The target is an HTH luxR-type domain-containing protein from Agrococcus.

Target sequence: MTSTGAPPQRRKVSVVAPPTTAAALRAAIAAEPRLELVATAERFVDLVRAKEFPGDVVLLVEPAGAPVLAHARTAITAGAAVVVHGEADPALRESLEAAGAVVLGEDPSPAEAVRSCAELDRTSRRRRPRAVDPADRRPRLSHSERRALAHYVQGHSTVQVAAEMGVGYETAKTFLRRVRAKYAAMDRPAGKRAELISRAEEDGIL

Starting minibinder sequence: SSARAERIEELRSAIEFLEQEIKDLRRRLEGGGAFSEAVFLEKLERGEAPSEEELKIYGQIFRKKAGLRRARRKLREAEA

Here is the predicted structure of the unmutated complex.
């Protein structure tokens, strides 16, 4: 039984901002039950070094002239949504939006910025591009791993898989263990036989 | 229990796999000798656009590091 008593997952927010703005944003985020602040930094490169980078959302409050498009693209490809605070340049705003960032007006209040971070799913049908292609949800199996899995899902025991492949039992067992590890690394558990068969069926391995 | 032990082994294997994938991705970035994490961060500081390949590979590294944190947390929970 998975625990149902755990609090709802809060959206993890990372912030790049000058110290006084960061203090105001920290207070506003603390007042927003849907969010959890996991990192702040004055410079984006320091945020990238933070253990929790990027979180679920990166809020960029950077001075004029900062290379905000490069920072937004980096955070997006790392898997986060991006909210950019106060960009007035129309060409840069257009570039940021094309990259998938949400760009706020020139001088949003901390409460407005925090609300945008909390409400991204409702307002982001124009949406950031998903950094993860659906095809990336399938593991990259070696030739031997694929063969071992194919035999296994046909109902063979590990001994029979080894025989069919012309390898030792421990070798076949290692291939199947690697397959399970690769699925688990993608948060698609495959420890049980039935789970592994299901993964193979989902991914078209016969 | 056997199910608990199997879960622990699965998580340890996933952690080892993720660690190796991150190492391999870093080696791809450094394969010509011209790139390092420090160089990538310097580009970001200067406002120089990293290449599409650098962004893709570095993004994968960060996503796999997040997966690694999740797997390590789950392993600690399973061992408790």
């Amino acid at each position: 039984m998975t625990s149902t008593g755990a609090p709802p997952q809060r959206r993890k927010v990372s912030v790049v901002a000058p110290p006084t703005t960061a203090a105001a944003l920290r207070a506003a985020i603390a007042a927003e039950p849907r969010l959890e602040l996991v990192a702040t930094a004055e410079r984006f490169v320091d945020l990238v070094r933070a253990k929790e980078f990027p979180g679920d959302v990166v809020l960029l409050v950077e001075p004029a002239g900062a290379p905000v498009l490069a920072h937004a693209r980096t955070a997006i490809t790392a898997g986060a949504a991006v909210v950019v605070h106060g960009e007035a340049d129309p060409a840069l705003r257009e570039s940021l939006e094309a990259a998938g960032a949400v760009v706020l007006g020139e001088d949003p209040s901390p409460a407005e910025a925090v609300r945008s971070c909390a409400e991204l799913d409702r307002t982001s049908r124009r949406r950031r591009p998903r950094a993860v292609d659906p095809a990336d949800r399938r593991p990259r199996l070696s030739h031997s791993e694929r063969r071992a899995l194919a035999h296994y899902v046909q109902g063979h025991s590990t001994v029979q898989v080894a025989a069919e492949m012309g390898v030792g039992y421990e070798t076949a067992k290692t291939f199947l263990r690697r397959v399970r590890a690769k699925y688990a690394a993608m948060d698609r558990p495959a420890g049980k036989r039935a789970e592994l068969i299901s993964r193979a069926e989902e991914d078209g391995i016969l | 229990s056997s199910a608990r032990a199997e879960r622990i082994e699965e998580l340890r294997s996933a952690i080892e796999f993720l660690e190796q994938e991150i190492k391999d991705l870093r080696r791809r970035l450094e394969g010509g000798g011209a790139f390092s994490e420090a160089v990538f961060l310097e580009k970001l500081e200067r406002g120089e656009a990293p290449s599409e390949e650098e962004l893709k590979i570095y993004g994968q590294i960060f996503r796999k590091k997040a997966g690694l944190r999740r797997a390590r947390r789950k392993l600690r929970e399973a061992e408790a």

Every structure and binding outcome here comes from computation, and none from experiment.

Problem: What does the mutation S36G, in a loop of the binder, do to the starting design?

Solution: It is predicted to be neutral. Neither serine nor glycine makes a lasting contact with the target, so the starting design remains the template.

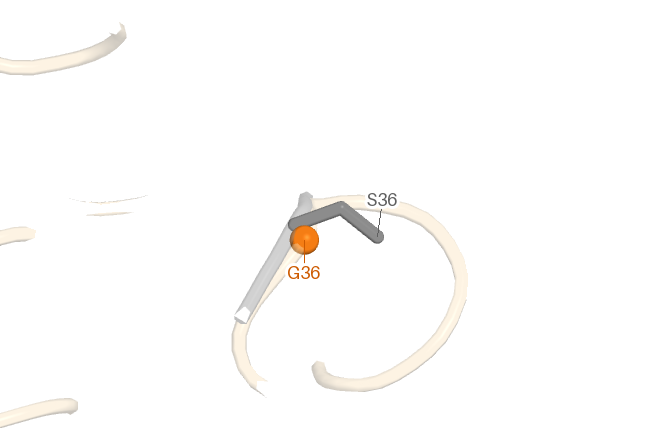
S36G, with no target residue near enough to draw; close-ups show the old side chain in gray, the new one in orange and target residues in blue. The close-ups each come from a single predicted structure, whose polar contacts are dashed; the text follows the consensus of the predictions, so the two can differ.

Problem: How does a mutant with L18R, L44V and F62L, one mutation per helix, compare?

Solution: It is expected to be a much weaker binder and is dropped. In the template, L18 rests on target A185, L44 on target F44, H71 and T74, and F62 on target V48, F53 and A78. The mutant cannot be placed reliably. Shrinking two hydrophobic side chains and charging a third may remove too much packing, but their effects cannot be separated.

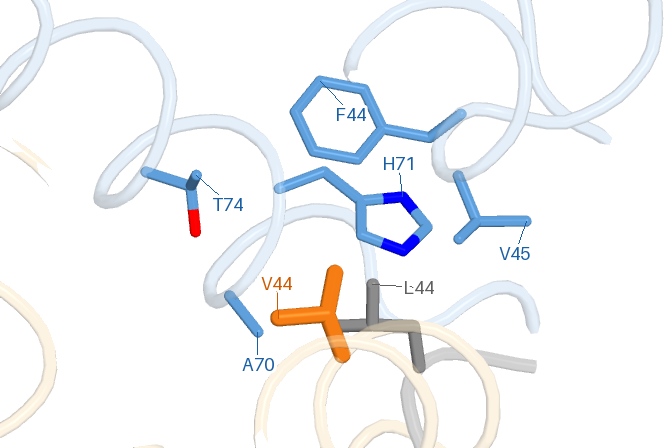
L44V beside target F44, V45, A70, H71 and T74.

Problem: What happens when helix 3 takes E52N, L55W and F62H?

Solution: Predicted affinity decreases, and the template stays. Binder N52 loses the salt bridge to target R73, W55 keeps target T74 but leaves R73, and the more polar H62 gives up the phenylalanine's hydrophobic contacts. The binder shifts, and its E10 trades target A184, A190 and G191 for R193. Any of these changes could contribute.

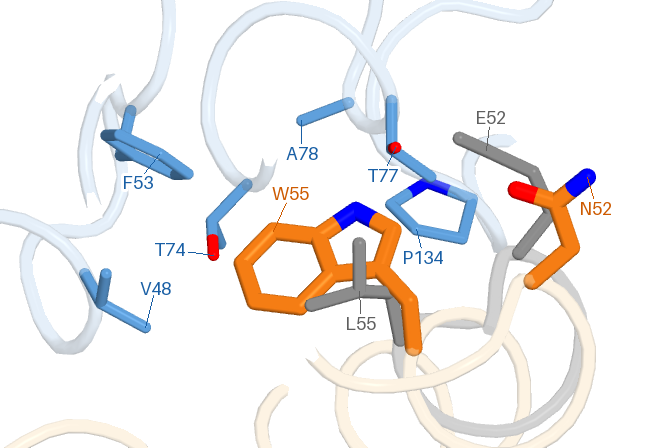
L55W and E52N, with the old binder laid onto the new pose, near target V48, F53, T74, T77, A78 and P134.

Problem: What is the effect of E9Y in helix 1?

Solution: The modelled interaction is about as strong as before, so the mutation is not kept. The glutamate only grazes target R177, whereas tyrosine lies against it and forms a hydrogen bond. However, binder E10 loses its hydrogen bonds to the backbone of target A190 and G191, and binder S13 leaves target A181. Gains and losses may cancel.

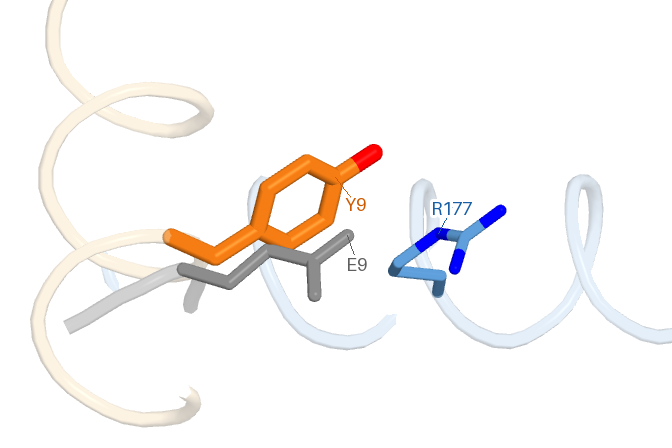
E9Y beside target R177.

Problem: How do E10D in helix 1, A49M in a loop and G67R in helix 3 fare together?

Solution: The mutant comes out ahead in the prediction and becomes the template. Where alanine made no steady contact, binder M49 reaches target L69, A70 and R73, a plausible gain from a long, flexible hydrophobic side chain. Binder D10 exchanges contacts with target A184, A190 and G191 for a salt bridge to R193, while binder R67 finds no lasting partner. The pose moves, taking binder S13 and A14 off the target. No single mutation can be credited.

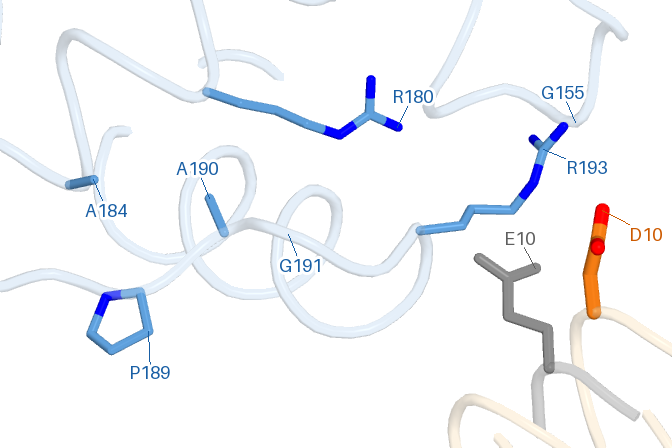
E10D among target residues including A184, A190, G191 and R193.

Problem: What follows from D10R, M49D and, in helix 3, K64L?

Solution: The modelled interaction gets weaker, and the mutant is set aside. Charge reversal at binder position 10 removes the salt bridge to target R193, and the short, charged D49 merely brushes target A70 and R73. Binder K64, which paired with target E202 but lay near the like-charged R199, becomes a leucine touching target M186. In the shifted pose, binder F17 and L18 gain contacts, apparently too little to compensate.

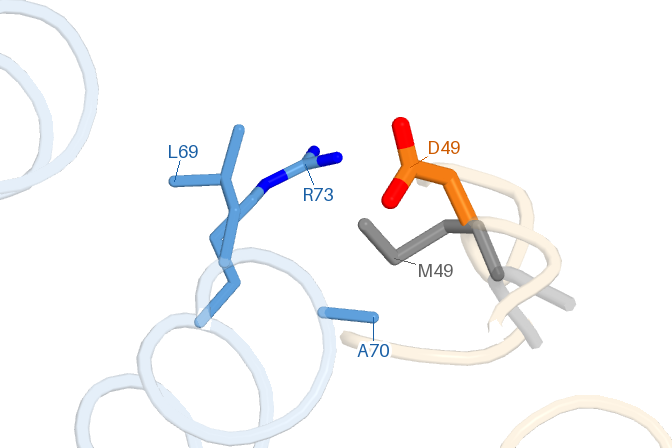
M49D beside target L69, A70 and R73.

Problem: What does P50N do in the loop before helix 3?

Solution: Predicted affinity decreases sharply, so proline stays. Binder P50 only skims target A70 and T74, and asparagine has no steady contact. Yet the pose changes, separating binder L55 from target R73 and loosening binder R69 against target K51. Proline's rigid ring may hold the loop in a shape that positions helix 3.

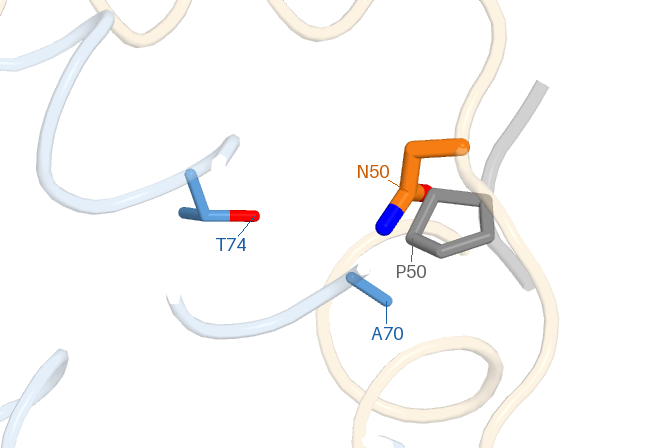
P50N near target A70 and T74.

Problem: How does the combination of D10A, L44R and R69L compare with the template?

Solution: It falls far behind in the prediction and is discarded. With no dependable pose, only the old contacts offer clues. Alanine cannot replace the salt bridge from binder D10 to target R193, and arginine brings a charge where binder L44 met target F44. Leucine cannot reproduce binder R69's hydrogen bonds to the backbone of target K51 and E52, or its salt bridge to the latter.

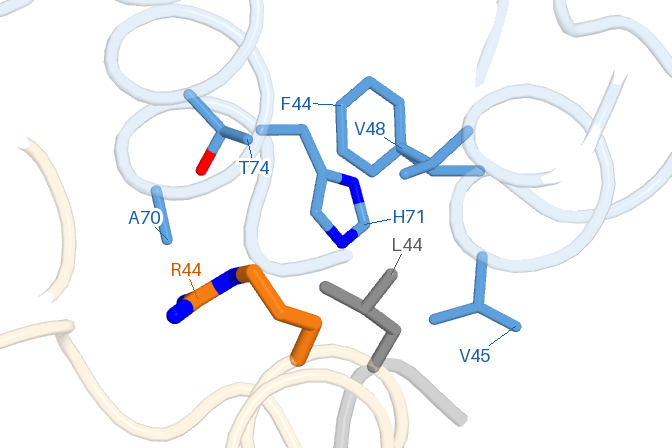
L44R among target F44, V45, V48, A70, H71 and T74.

Problem: What does L55I, a swap between isomers in helix 3, do?

Solution: It is predicted to be strongly deleterious and is not kept. Binder L55 sits against target R73, T74 and T77, with a backbone hydrogen bond to T77. Isoleucine hardly reaches them, and the pose shifts, although binder L44 gains contacts with target A70 and H71. Branching closer to the backbone probably fits this surface poorly despite equal size.

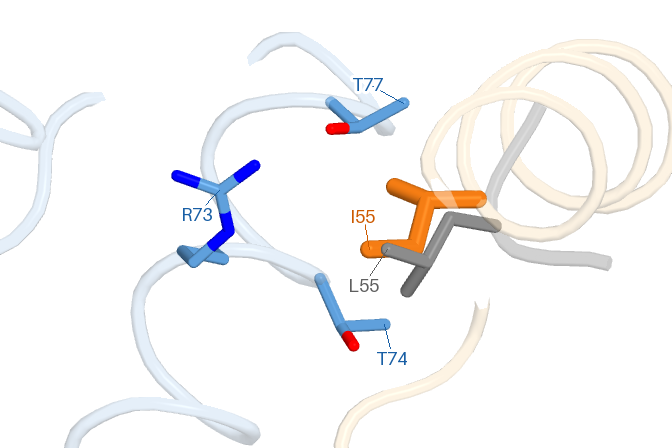
L55I beside target R73, T74 and T77.

Problem: How does E52Q fare on its own?

Solution: The mutant is expected to be a weaker binder, so the template is unchanged. The binder's glutamate forms a salt bridge with target R73, whereas glutamine makes only glancing contact. Their shapes are similar, which suggests that the negative charge matters.

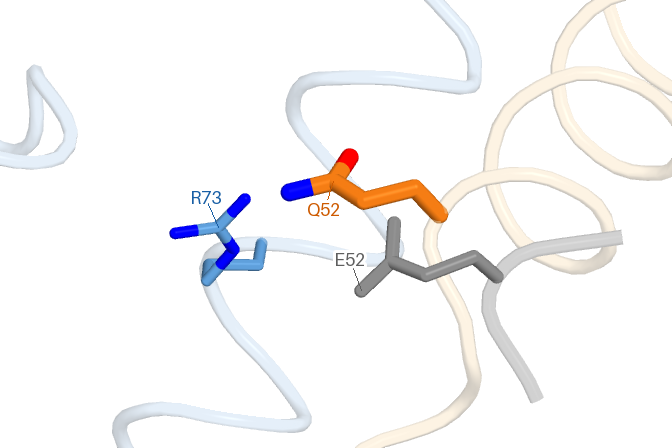
E52Q beside target R73.

Problem: What comes of F35M in the loop after helix 1?

Solution: Predicted affinity increases, and this mutant becomes the template. The pose shifts, but neither side chain touches the target steadily, so the contacts do not explain the gain.

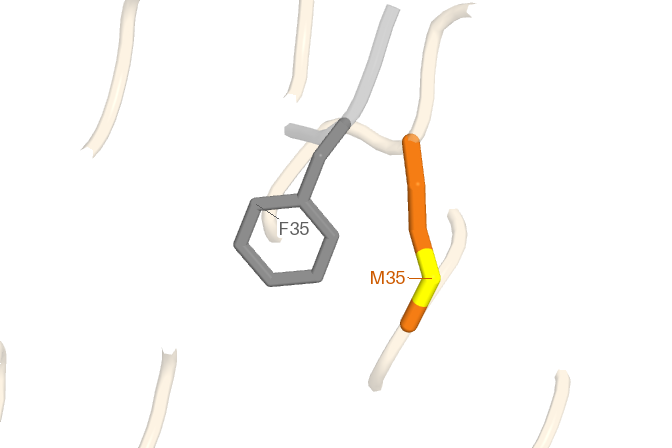
F35M, with no target residue close enough to show.

Problem: What do D10W, E52D and R67Y do together?

Solution: The modelled interaction gets much weaker, and all three are dropped. Binder D10, without a steady partner in this template, becomes a tryptophan against target R180. Binder Y67 meets target M186 and D187, where arginine only grazed D136 and A185. Binder D52 keeps the salt bridge to target R73, while binder R63 leaves target G79. The mostly added contacts do not account for so large a loss.

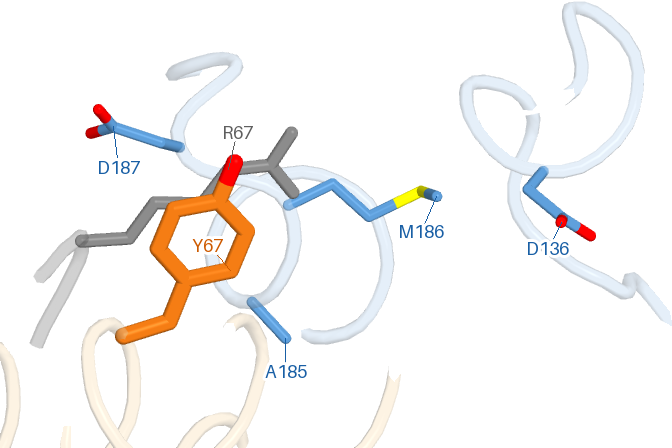
R67Y near target D136, A185, M186 and D187.

Problem: What is the effect of reversing a charge in helix 2 with E37R?

Solution: The mutation is predicted to be beneficial and joins the template. Glutamate had no steady contact, and arginine just brushes target V48 and R49. Nearby, binder L41 gains target V45, and binder L44 gains target T74 and a backbone hydrogen bond to H71. Binder F40 leaves target T74, and binder L55 loses its hydrogen bond to target T77. The benefit may come indirectly, from how helix 2 settles.

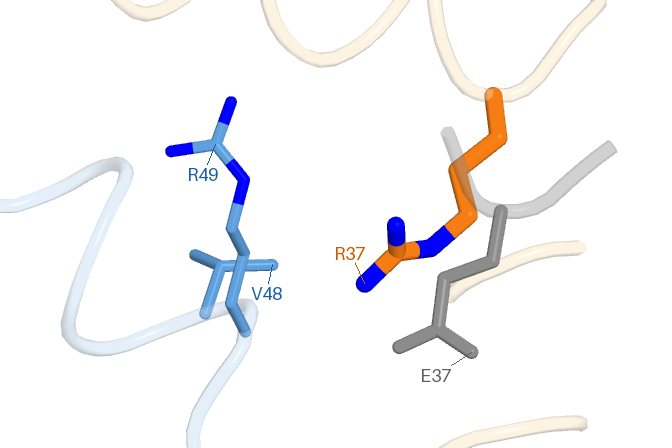
E37R near target V48 and R49.

Problem: How does L44M in helix 2 compare?

Solution: Predicted affinity decreases steeply, so leucine stays. Binder M44 still touches target F44 and T74, but the backbone hydrogen bond to target H71 disappears. New contacts from binder R67 to target D136 and binder R69 to target K51 do not rescue it. Leucine's particular shape probably seats this part of the helix better.

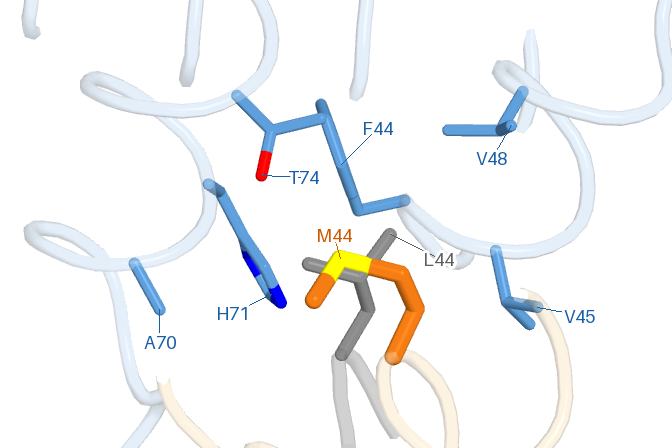
L44M among target F44, V45, V48, A70, H71 and T74.

Problem: What happens with D10M, the loop mutation G32Q, and R37W?

Solution: The mutant is expected to be a stronger binder and becomes the template. Binder D10 only skimmed target R177, R180 and A181, whereas M10 settles against the hydrophobic target residues V153, I197 and L206. Binder W37 turns a faint contact with target V48 into real packing. Binder Q32 has no lasting partner, and binder L41 leaves target V45. The new nonpolar contacts are a plausible cause, though no mutation is tested alone.

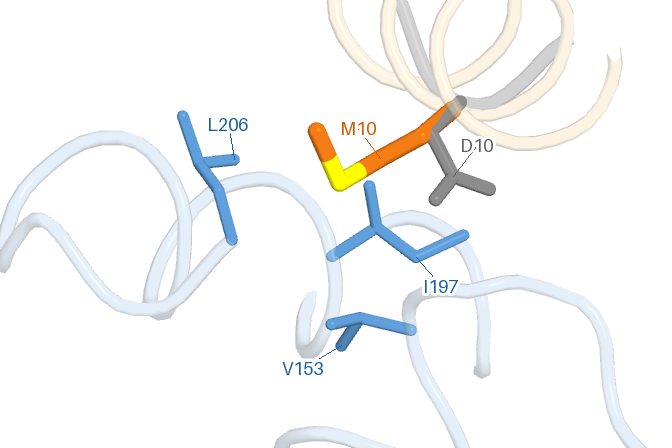
D10M, with the old binder laid onto the new pose, beside target V153, I197 and L206.

Problem: What does K74F do near the end of helix 3?

Solution: The prediction is essentially unchanged, and the template stays. Binder K74 forms a salt bridge with target E201, and phenylalanine makes no steady contact. This charge pair apparently contributes little.

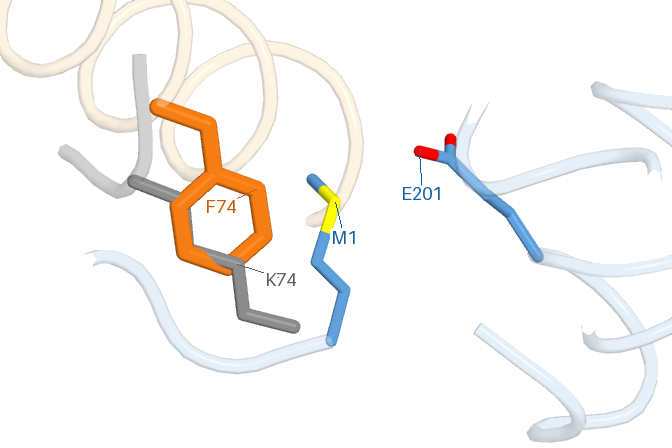
K74F with target M1 and E201.

The best design carries E10M, G32Q, F35M, E37W, A49M and G67R relative to the start. It comes out far ahead of the starting design in the prediction, with a confidently modelled interface.

Final sequence: SSARAERIEMLRSAIEFLEQEIKDLRRRLEGQGAMSWAVFLEKLERGEMPSEEELKIYGQIFRKKARLRRARRKLREAEA

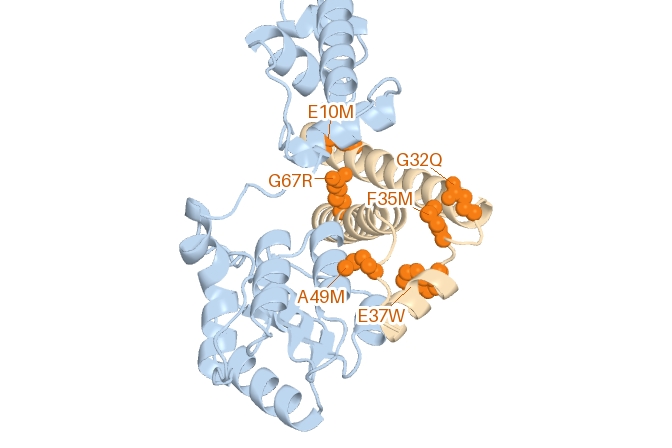
The whole final complex, with the target in pale blue, the binder in pale orange and side chains that differ from the start as orange spheres.

The predictions favor closely fitted hydrophobic side chains on the target surface spanning F44 to F53 and L69 to A78. Single mutations give the firmest evidence: the binder does best with leucine at 44 and 55, proline at 50, and a negative charge at 52 facing target R73.

With less direct support, the predictions favor binder W37, L41 and F62 around target V48, M49 against target L69, A70 and R73, and M10 against target V153, I197 and L206. Arginines at binder positions 63 and 69 supply hydrogen bonds to the target backbone and salt bridges to target D133 and E52, respectively. Binder M35 is also favored, without an evident contact, while positions 9, 36 and 74 tolerate the substitutions tried.

The models argue against even conservative swaps at binder positions 44 and 55, against replacing its loop proline, and against neutralizing its E52. They also warn that extra contacts alone do not ensure higher predicted affinity.